Tuning a minibinder against a Bacillales adenylate cyclase

Our target is an adenylate cyclase from Bacillales, or possibly one domain of it: MVQEIEIEFKNLLTKNEFELLMKEFNVTPKDFISQENYYFDTVNFSLRDKHSALRIRKKQDKYILTLKQPHEQGLLETHQELTEAQAFSLLNSEVTKMVDGTVKEAIATLGITPDELYYLGALKTDRIEIIDNDNILVLDHSFYLEHEDYELEYEVKDPVTGKEKFLKILKQNNIPLRTTKNKIQRFFELKGKKED

Our starting minibinder is: MTKLEKMQAAFAEKAAEKAKENGGRLTLRRSLYAMRKYLKLSPFSSVMLLQKVRKKAGKDAENGYIAVDSLIKYTNELLDNEDFAKALYQ

Modelled complex:
């Protein structure tokens, strides 16, 4: 499937909260699957300004190019598999053109010139996914800019009942609700603070 | 000469060489590449530096290009501020 709608709730965690959730769900560090996310935007951060993000995700030797855009019920994700050579070409900035396909077309529809996208940096995530009926509970340990954080995500099919279950998980585990920006927003904010 | 000053000199020389191919101008992409390669900046720091350079350059940085003389001038001006340079290389 080239496009999908993602509905999720997220909450930053302390390390202790993360470890307690791992214990609650009977998972250990060996259950992590590592992934790297390489983010792109224009020099003027045009994707960020449109509440959108472009990334290449490397996971288990596969490279997936993804555009995330706002949607009425979450995020619209447009996916396109890349060869390793295509991924490396995009990460090498001197003469790279955006690869042809549905992602390039979706970027152009936003009014952004695809060839003006530039690699900004990487974020590594060690992730555990736990099936919860039709939903997915996600534990993320992420690394970027010599910083690390811990995050709970809850991917759901229905935003109303999903939110209720998400809040219940937090309450049952004594985790305060924390307004949580997505990973690329946290990356931008950390870098901006260091450079001010 | 400091390490940073050596990098600034290499950046200026190589940017000027590249600009000869296009009437004394560089694309934003080529400017970012030169910043990564010769100033040893991270991709993100290169974008932040170029953004500030473009603001200072005004009309010399229009339509996806920047005049190389302005690129060099304002890059050096910004990096000569010790606090800014330290933040940029963290």
């Amino acid at each position: 499937m080239v496009q999908e709608i993602e509905i999720e709730f997220k909450n930053l965690l302390t390390k202790n909260e993360f470890e307690l959730l791992m214990k609650e769900f009977n998972v250990t560090p060996k259950d992590f699957i590592s992934q790297e996310n390489y983010y792109f935007d224009t020099v003027n951060f045009s994707l960020r300004d449109k509440h959108s993000a472009l990334r290449i995700r490397k996971k288990q030797d596969k490279y997936i190019l993804t555009l995330k855009q706002p949607h009425e019920q979450g995020l619209l994700e447009t996916h396109q598999e890349l060869t390793e050579a295509q991924a490396f070409s995009l990460l090498n900035s001197e003469v790279t053109k955006m690869v042809d396909g549905t992602v390039k077309e979706a970027i152009a529809t936003l009014g952004i010139t695809p060839d003006e996208l530039y690699y900004l940096g990487a974020l590594k995530t060690d992730r555990i996914e736990i099936i919860d009926n039709d939903n997915i509970l996600v534990l993320d340990h992420s690394f970027y800019l010599e910083h690390e954080d811990y995050e709970l995500e809850y991917e759901v099919k229905d935003p109303v009942t999903g939110k209720e279950k998400f809040l219940k998980i937090l309450k049952q585990n004594n985790i305060p609700l924390r307004t949580t920006k997505n990973k690329i927003q946290r990356f931008f904010e950390l870098k901006g603070k260091k450079e001010d | 000469m400091t390490k940073l000053e050596k990098m600034q000199a290499a950046f200026a020389e190589k940017a000027a060489e590249k600009a000869k191919e296009n009437g004394g101008r560089l694309t934003l992409r080529r400017s970012l590449y030169a910043m990564r390669k010769y100033l040893k900046l991270s991709p993100f720091s290169s974008v932040m530096l170029l953004q500030k350079v473009r603001k200072k350059a005004g009309k010399d940085a229009e339509n996806g290009y920047i005049a190389v003389d302005s690129l060099i001038k304002y890059t050096n001006e910004l990096l000569d501020n010790e606090d800014f340079a330290k933040a940029l290389y963290q």

Every structure and outcome here is a computer prediction, and none has been confirmed by experiment.

The first mutant is Phe44Tyr. In the starting design, our template for now, Phe44 sits in the binder's third helix, against the target's Phe45, Leu120, Phe187, Phe188 and Lys191, and its backbone hydrogen-bonds to that of Leu120. When Phe44Tyr is modeled, the complex is about as stable as before, so the template stays. Tyrosine keeps the backbone bond but no longer packs against Leu120 or Phe187, apparently at little cost.

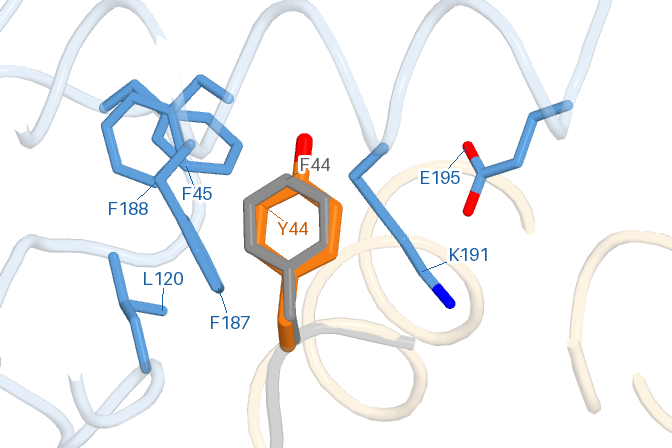
Phe44Tyr, with the old side chain in gray, the new in orange, and target residues including Phe45, Leu120 and Phe188 in blue. Each close-up shows one of several predicted models, with close polar atoms joined by dashes; the discussion ignores those that don't recur across predictions.

Further along that helix we have Gln51Leu, replacing a glutamine that hydrogen-bonds to the backbone of the target's Val43. For this mutant, we'd expect binding on par with the template's, and we don't keep it. Leucine rests against Val43 instead, so a nonpolar contact may make up for the missing bond.

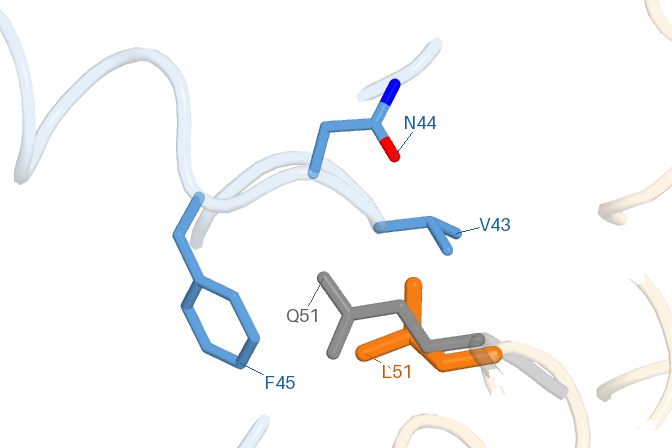
Gln51Leu beside the target's Val43, Asn44 and Phe45.

Next is Val47Ser, in the same helix, where valine nestles against the target's Val43, Phe45 and Leu120. Predicted affinity is severely compromised. The binder can no longer be placed reliably on the target, probably because a small, polar serine is a poor cover for that hydrophobic patch.

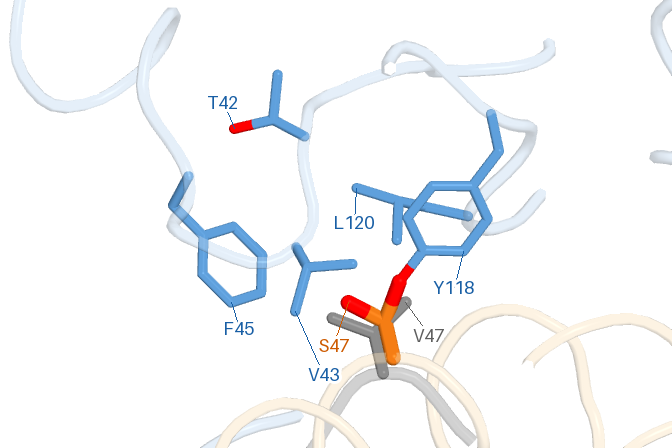
Val47Ser with the target's Val43, Phe45, Tyr118 and Leu120.

Val47Thr replaces the same valine, facing the same patch. Carrying it, the binder is predicted to interact far more weakly than the template does, so valine stays. Again there is no trustworthy arrangement to inspect. Threonine has nearly valine's shape, with a hydroxyl in place of a methyl, which suggests that polarity is the problem.

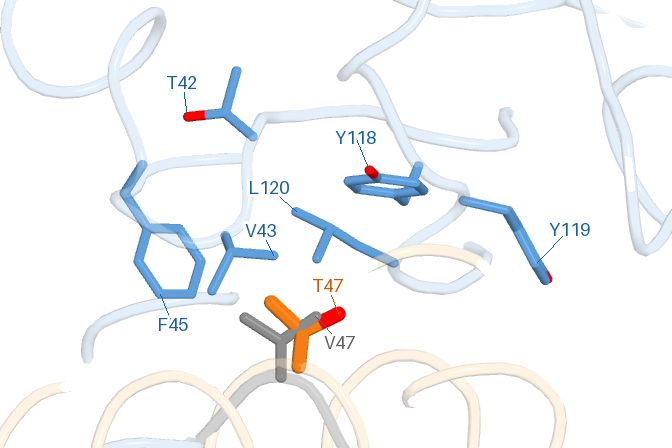
Val47Thr among target residues including Val43, Phe45 and Leu120.

Now we move to the second helix for Leu28Asn. This leucine has no consistent contact with the target. So here's the deal: the mutant is predicted to bind far better, and it becomes our template. Asparagine lies against the target's Val43 and Tyr118 and hydrogen-bonds to Glu116, while the binder's neighboring Arg29 gains a bond to the backbone of target Thr96. An amide can donate a hydrogen bond to a carboxylate, as leucine cannot, and that may help seat this whole stretch of helix.

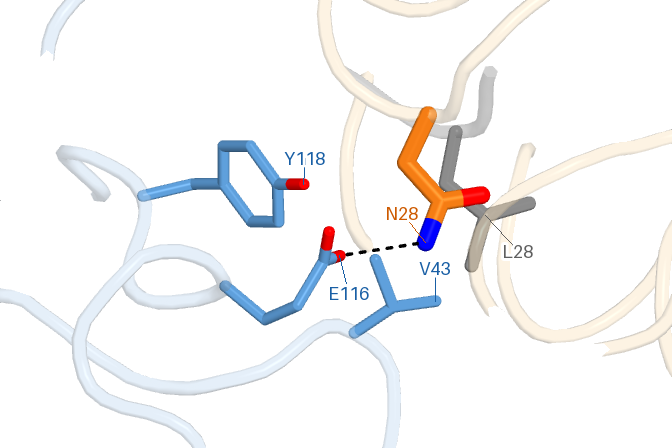
Leu28Asn with the target's Val43, Glu116 and Tyr118.

The next mutant combines Leu32Gly, Lys52Leu and Leu88Ala. Leu32, in the second helix, leans on the target's Tyr118. Lys52 in the third helix and Leu88 in the fifth only graze the target's Glu195 and Lys191, respectively. When these changes are modeled, the complex is greatly destabilized, and we drop them. No dependable placement emerges. Glycine removes the side chain that meets Tyr118 and tends to loosen helices, making it a plausible suspect, but we can't separate the changes.

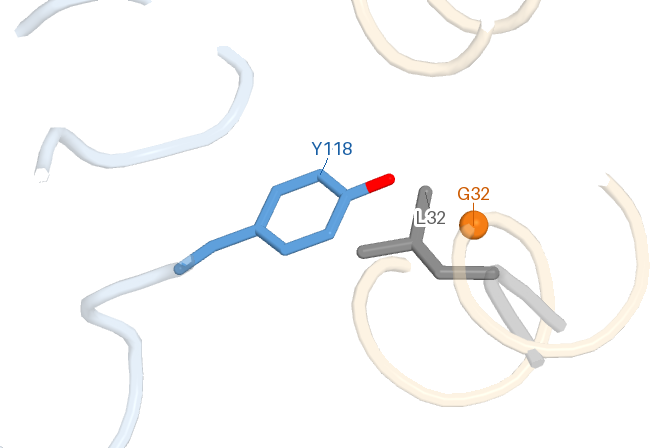
Leu32Gly next to the target's Tyr118.

Then we have Arg36Leu, Leu50Ile and Gln51Asn together. Arg36, in the second helix, brushes the target's Asn92 and Ser93. In the third, Leu50 touches target Val43, and Gln51 touches both Val43 and Phe45. We'd expect binding far weaker than the template's, so none is kept. The predicted arrangement is too uncertain for contacts to explain the loss.

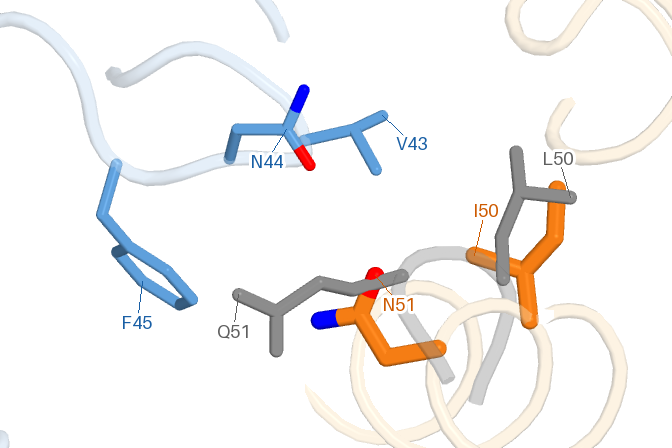
Gln51Asn and Leu50Ile near the target's Val43, Asn44 and Phe45.

Consider Arg29Leu with Lys52Glu and Asp83Asn. Arg29 stretches from the second helix along the target's loop from Ser93 to Thr96, touches Tyr118, and hydrogen-bonds to the backbones of Thr96 and Asp115. Lys52 just reaches target Glu195, and Asp83, in the binder's fifth helix, has no lasting contact. Predicted affinity is compromised, and the template stands.

None of the new side chains engages the target steadily, and the binder shifts. Its Arg30 and Tyr33 now meet target Tyr118, and Tyr33 bonds to the backbone of target Tyr119, but Asn28 loses its partners. Removing the arginine probably releases an anchor, although the other changes may contribute.

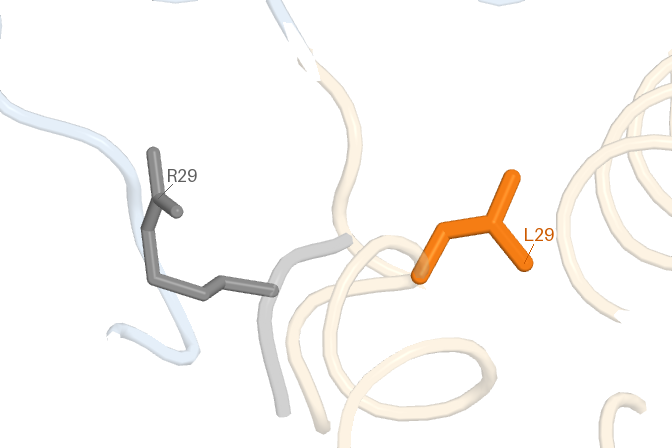
Arg29Leu, with the old binder laid onto the new pose and no target residue near enough to draw.

Another combination is Arg29Trp, Val47Ser and Lys52Tyr. Arg29 and Lys52 start with the contacts just described, and Val47 sits against the target's Phe45 and Leu120. With these changes, the binder's predicted interaction is far weaker than the template's, and we leave them behind. It finds no convincing position on the target. Val47Ser was very damaging alone and could be enough here, so we learn little about the other two.

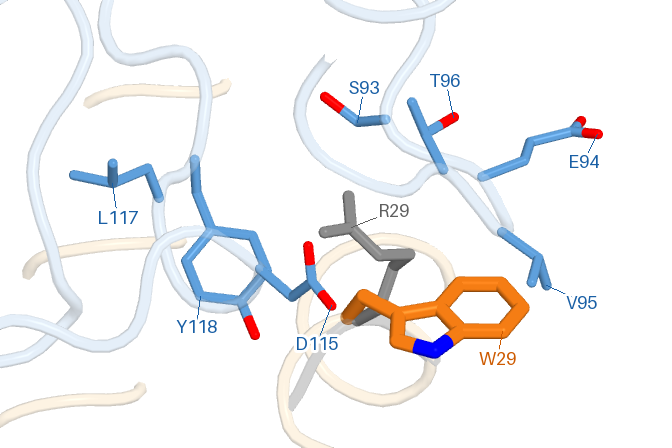
Arg29Trp laid onto the earlier design's pose, with target residues including Glu94, Thr96, Asp115 and Tyr118.

Now take Leu32Ile, Ser45Asp and Ala87Ser. Leu32 rests on the target's Tyr118, Ser45 in the third helix hydrogen-bonds to target Lys191, and Ala87 in the fifth skims target Lys194. Here's how it comes out: the mutant is predicted to bind better, and all three changes enter the template. Isoleucine keeps the Tyr118 contact, aspartate forms a salt bridge with Lys191, and Ser87 has no steady partner. Pairing opposite charges is the most appealing explanation, but no mutant tests it alone.

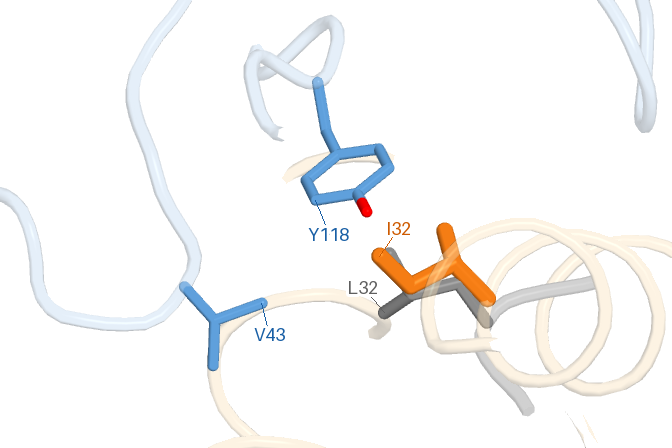
Leu32Ile with the target's Val43 and Tyr118.

On this template comes Asn28Tyr, replacing the asparagine that touches the target's Val43 and Tyr118 and bonds to Glu116. In the model, the complex is strongly destabilized, so asparagine stays. Tyrosine makes only a glancing contact with Tyr118. The binder's Val47 picks up that same target residue, while Arg29 loses touch with target Glu94. The ring is probably too bulky to take the short amide's place, even though it too can donate a hydrogen bond.

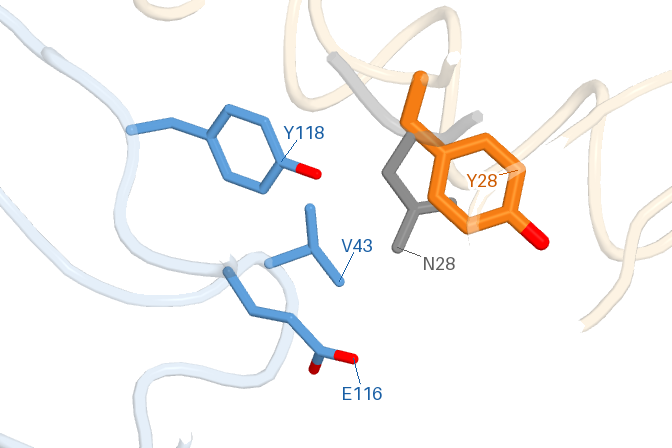
Asn28Tyr beside the target's Val43, Glu116 and Tyr118.

Next door is Arg29Lys. In the current template, the arginine lies against the target's Glu94, Val95 and Tyr118 and bonds to the backbones of Thr96, Asp115 and Leu117. For this mutant, we'd expect weaker binding, and we keep arginine. Lysine preserves the packing and the Thr96 bond but loses the bonds to Asp115 and Leu117. Positive charge alone seems insufficient, since arginine's broad guanidinium group can bridge backbone carbonyls that a single amine cannot span.

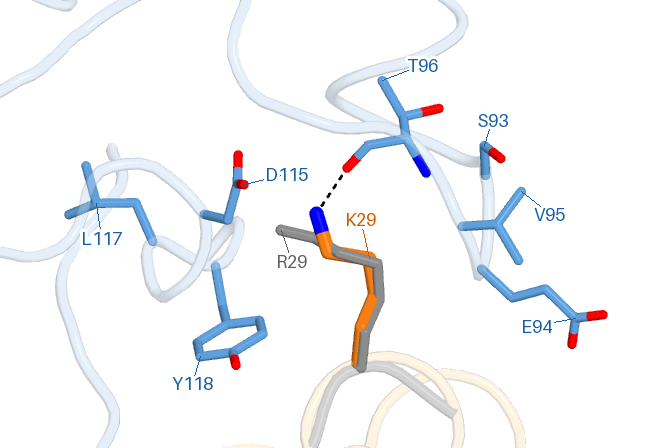
Arg29Lys with target residues including Thr96, Asp115 and Leu117.

Phe44Tyr now comes up on the current template, where phenylalanine still lies among the target's Phe45, Leu120, Phe187, Phe188 and Lys191. Predicted affinity is essentially unaltered, and the template stays as it is. This time tyrosine retains all those contacts and the backbone bond to Leu120, so its hydroxyl seems to be accommodated without adding anything.

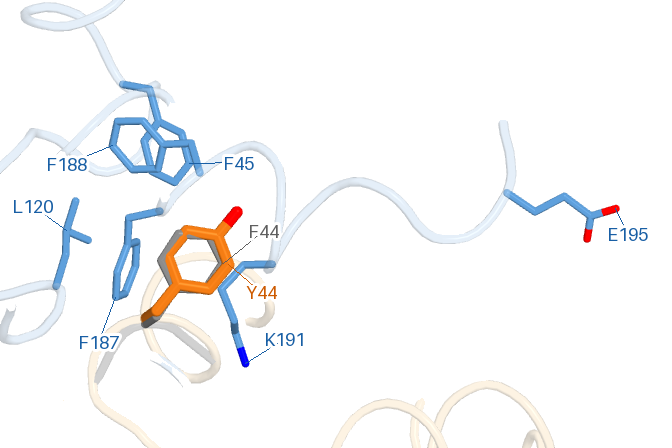
Phe44Tyr among the target's Phe45, Leu120, Phe187, Phe188 and Lys191.

Back in the second helix, Arg36Ile replaces an arginine that now hydrogen-bonds to the backbone of the target's Leu91. Carrying isoleucine, the binder forms a weaker predicted interaction than the template, so we pass on it. The new side chain only brushes target Ser93. The binder's Tyr33 gains a bond to target Glu94, but Arg29 loses its bond to Thr96. A short, nonpolar side chain cannot replace the link to Leu91, and its loss may unsettle the neighboring contacts.

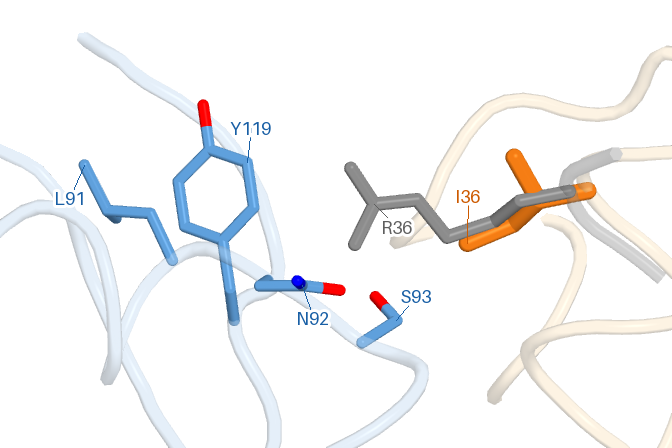
Arg36Ile near the target's Leu91, Asn92, Ser93 and Tyr119.

With Gln51Glu, we return to the glutamine that touches the target's Val43 and Phe45 and bonds to the Val43 backbone. The upshot is that this mutant is predicted to bind worse, and glutamine stays. Glutamate keeps the packing, and the binder's Leu50 gains contact with Val43, but the hydrogen bond goes. Remember that leucine gave up that bond without a penalty in the starting design. The likelier trouble is therefore a negative charge beside a backbone carbonyl and nonpolar side chains.

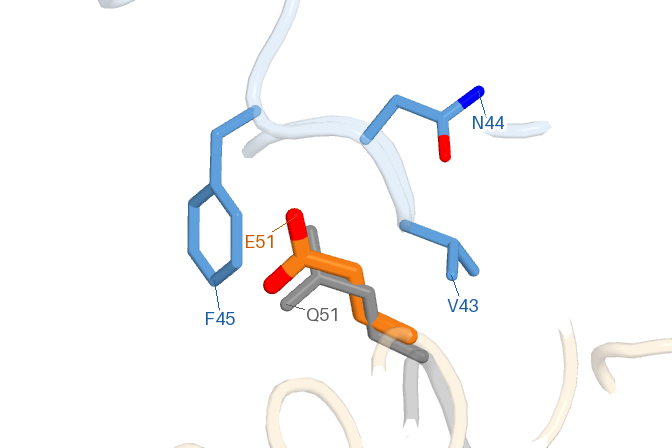
Gln51Glu with the target's Val43, Asn44 and Phe45.

Next, Asn28Met, Phe44Trp and Gln51Met come together. Asn28 meets the target's Val43, Glu116 and Tyr118, Phe44 occupies the aromatic patch around target Phe188, and Gln51 meets target Val43 and Phe45. When the trio is modeled, the complex is greatly destabilized, and we discard it.

Met28 scarcely reaches Tyr118, and the binder's Arg29 loses target Glu94. Trp44 gains a hydrogen bond to target Glu195 but loses Leu120 and Phe187, while Met51 keeps only the packing against Val43. The resemblance to Asn28Tyr points toward position 28, without proving it responsible.

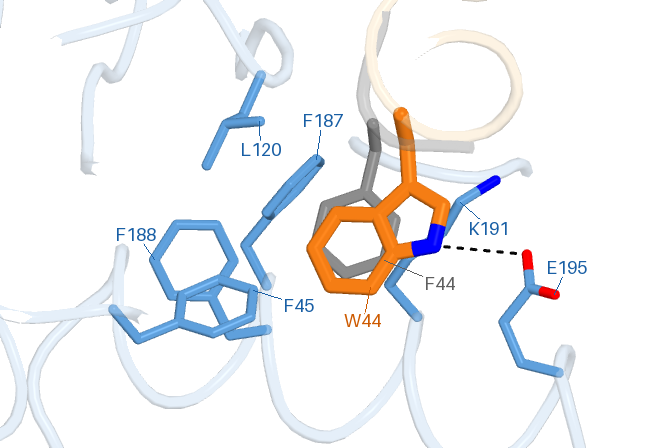
Phe44Trp in the combined mutant, with target residues including Phe45, Phe188 and Glu195.

What about Phe44Trp alone, replacing the ring that contacts the target's Phe45, Leu120, Phe187, Phe188 and Lys191? We'd expect binding on par with the template's, so phenylalanine remains. Tryptophan keeps those contacts and the backbone bond to Leu120, and adds a hydrogen bond to target Glu195 with no evident benefit. The site appears to accept a range of aromatic rings, and tryptophan by itself doesn't account for the previous result.

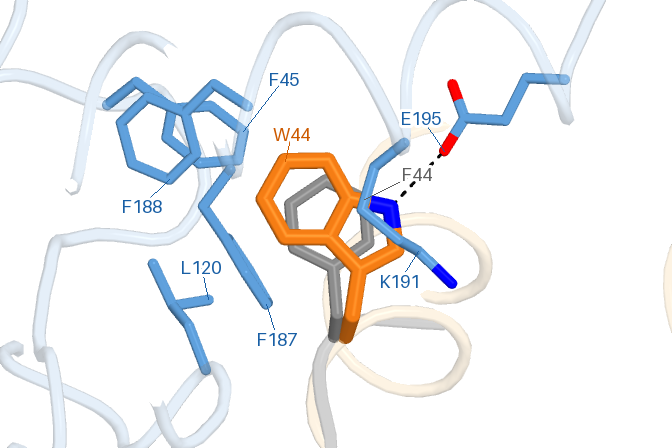
Phe44Trp alone, with target residues including Leu120, Phe187 and Glu195.

Now consider Arg29His, Ile32Phe and Pro43Ile. Arg29 bonds to the target's backbone at Thr96, Asp115 and Leu117, Ile32 leans on target Tyr118, and Pro43 in the third helix lies against target Tyr119 and Leu120. Predicted affinity is severely compromised, and the template holds. We get no reliable placement from which to assign blame, though histidine's shorter reach could well cost the backbone bonds that even lysine only partly kept.

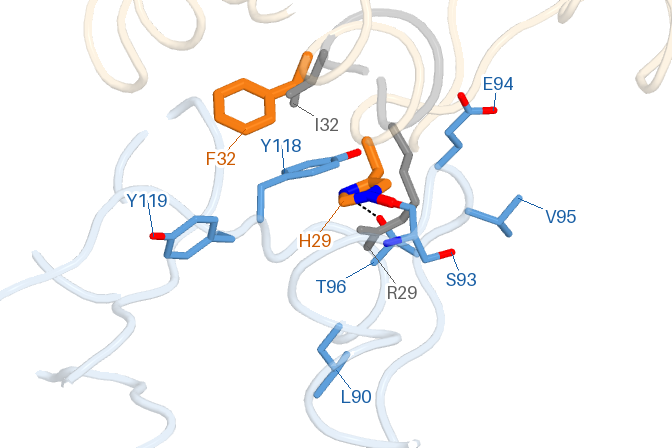
Arg29His and Ile32Phe with target residues including Glu94, Thr96 and Tyr118.

The best design, then, carries Leu28Asn, Leu32Ile, Ser45Asp and Ala87Ser. It is predicted to bind far better than the start, with a confidently modeled interface.

Its sequence is: MTKLEKMQAAFAEKAAEKAKENGGRLTNRRSIYAMRKYLKLSPFDSVMLLQKVRKKAGKDAENGYIAVDSLIKYTNELLDNEDFAKSLYQ

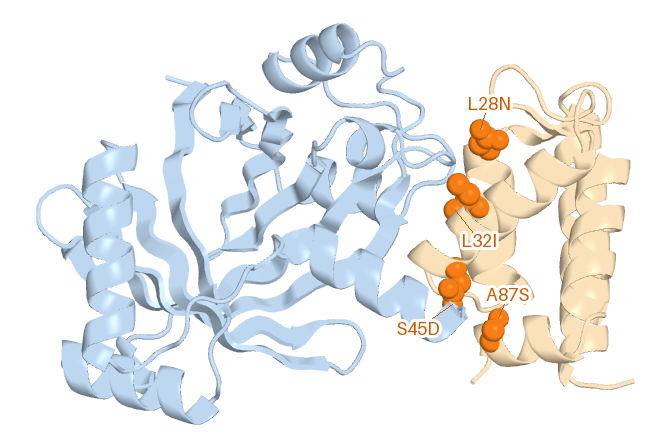
The whole final complex, with the target in pale blue, the binder in pale orange, and side chains that differ from the start as orange spheres.

So what does this target want? On the binder's second helix, the predictions favor a compact hydrogen-bond donor at position 28, where asparagine reaches target Glu116 and does far better than leucine or tyrosine. They favor arginine at 29 and 36, long enough to bond to the target's backbone, and even lysine falls short at 29. Leucine or isoleucine at 32 covers target Tyr118. In the final model, the binder's Lys18 also forms a salt bridge with target Glu94 and its Tyr33 rests against it, though neither position was varied.

On the third helix, the predictions favor a nonpolar valine at 47 and accept phenylalanine, tyrosine or tryptophan at 44, both facing the hydrophobic surface around target Leu120. Pro43 lies there too, but was never changed alone. Aspartate at 45 suits target Lys191, with the caveat that it arrived alongside other changes, and position 51 takes an uncharged glutamine or leucine. What the predictions tell us to avoid is a hydroxyl at 47, a bulky ring at 28, a negative charge at 51, and giving up the arginine at 29 or 36.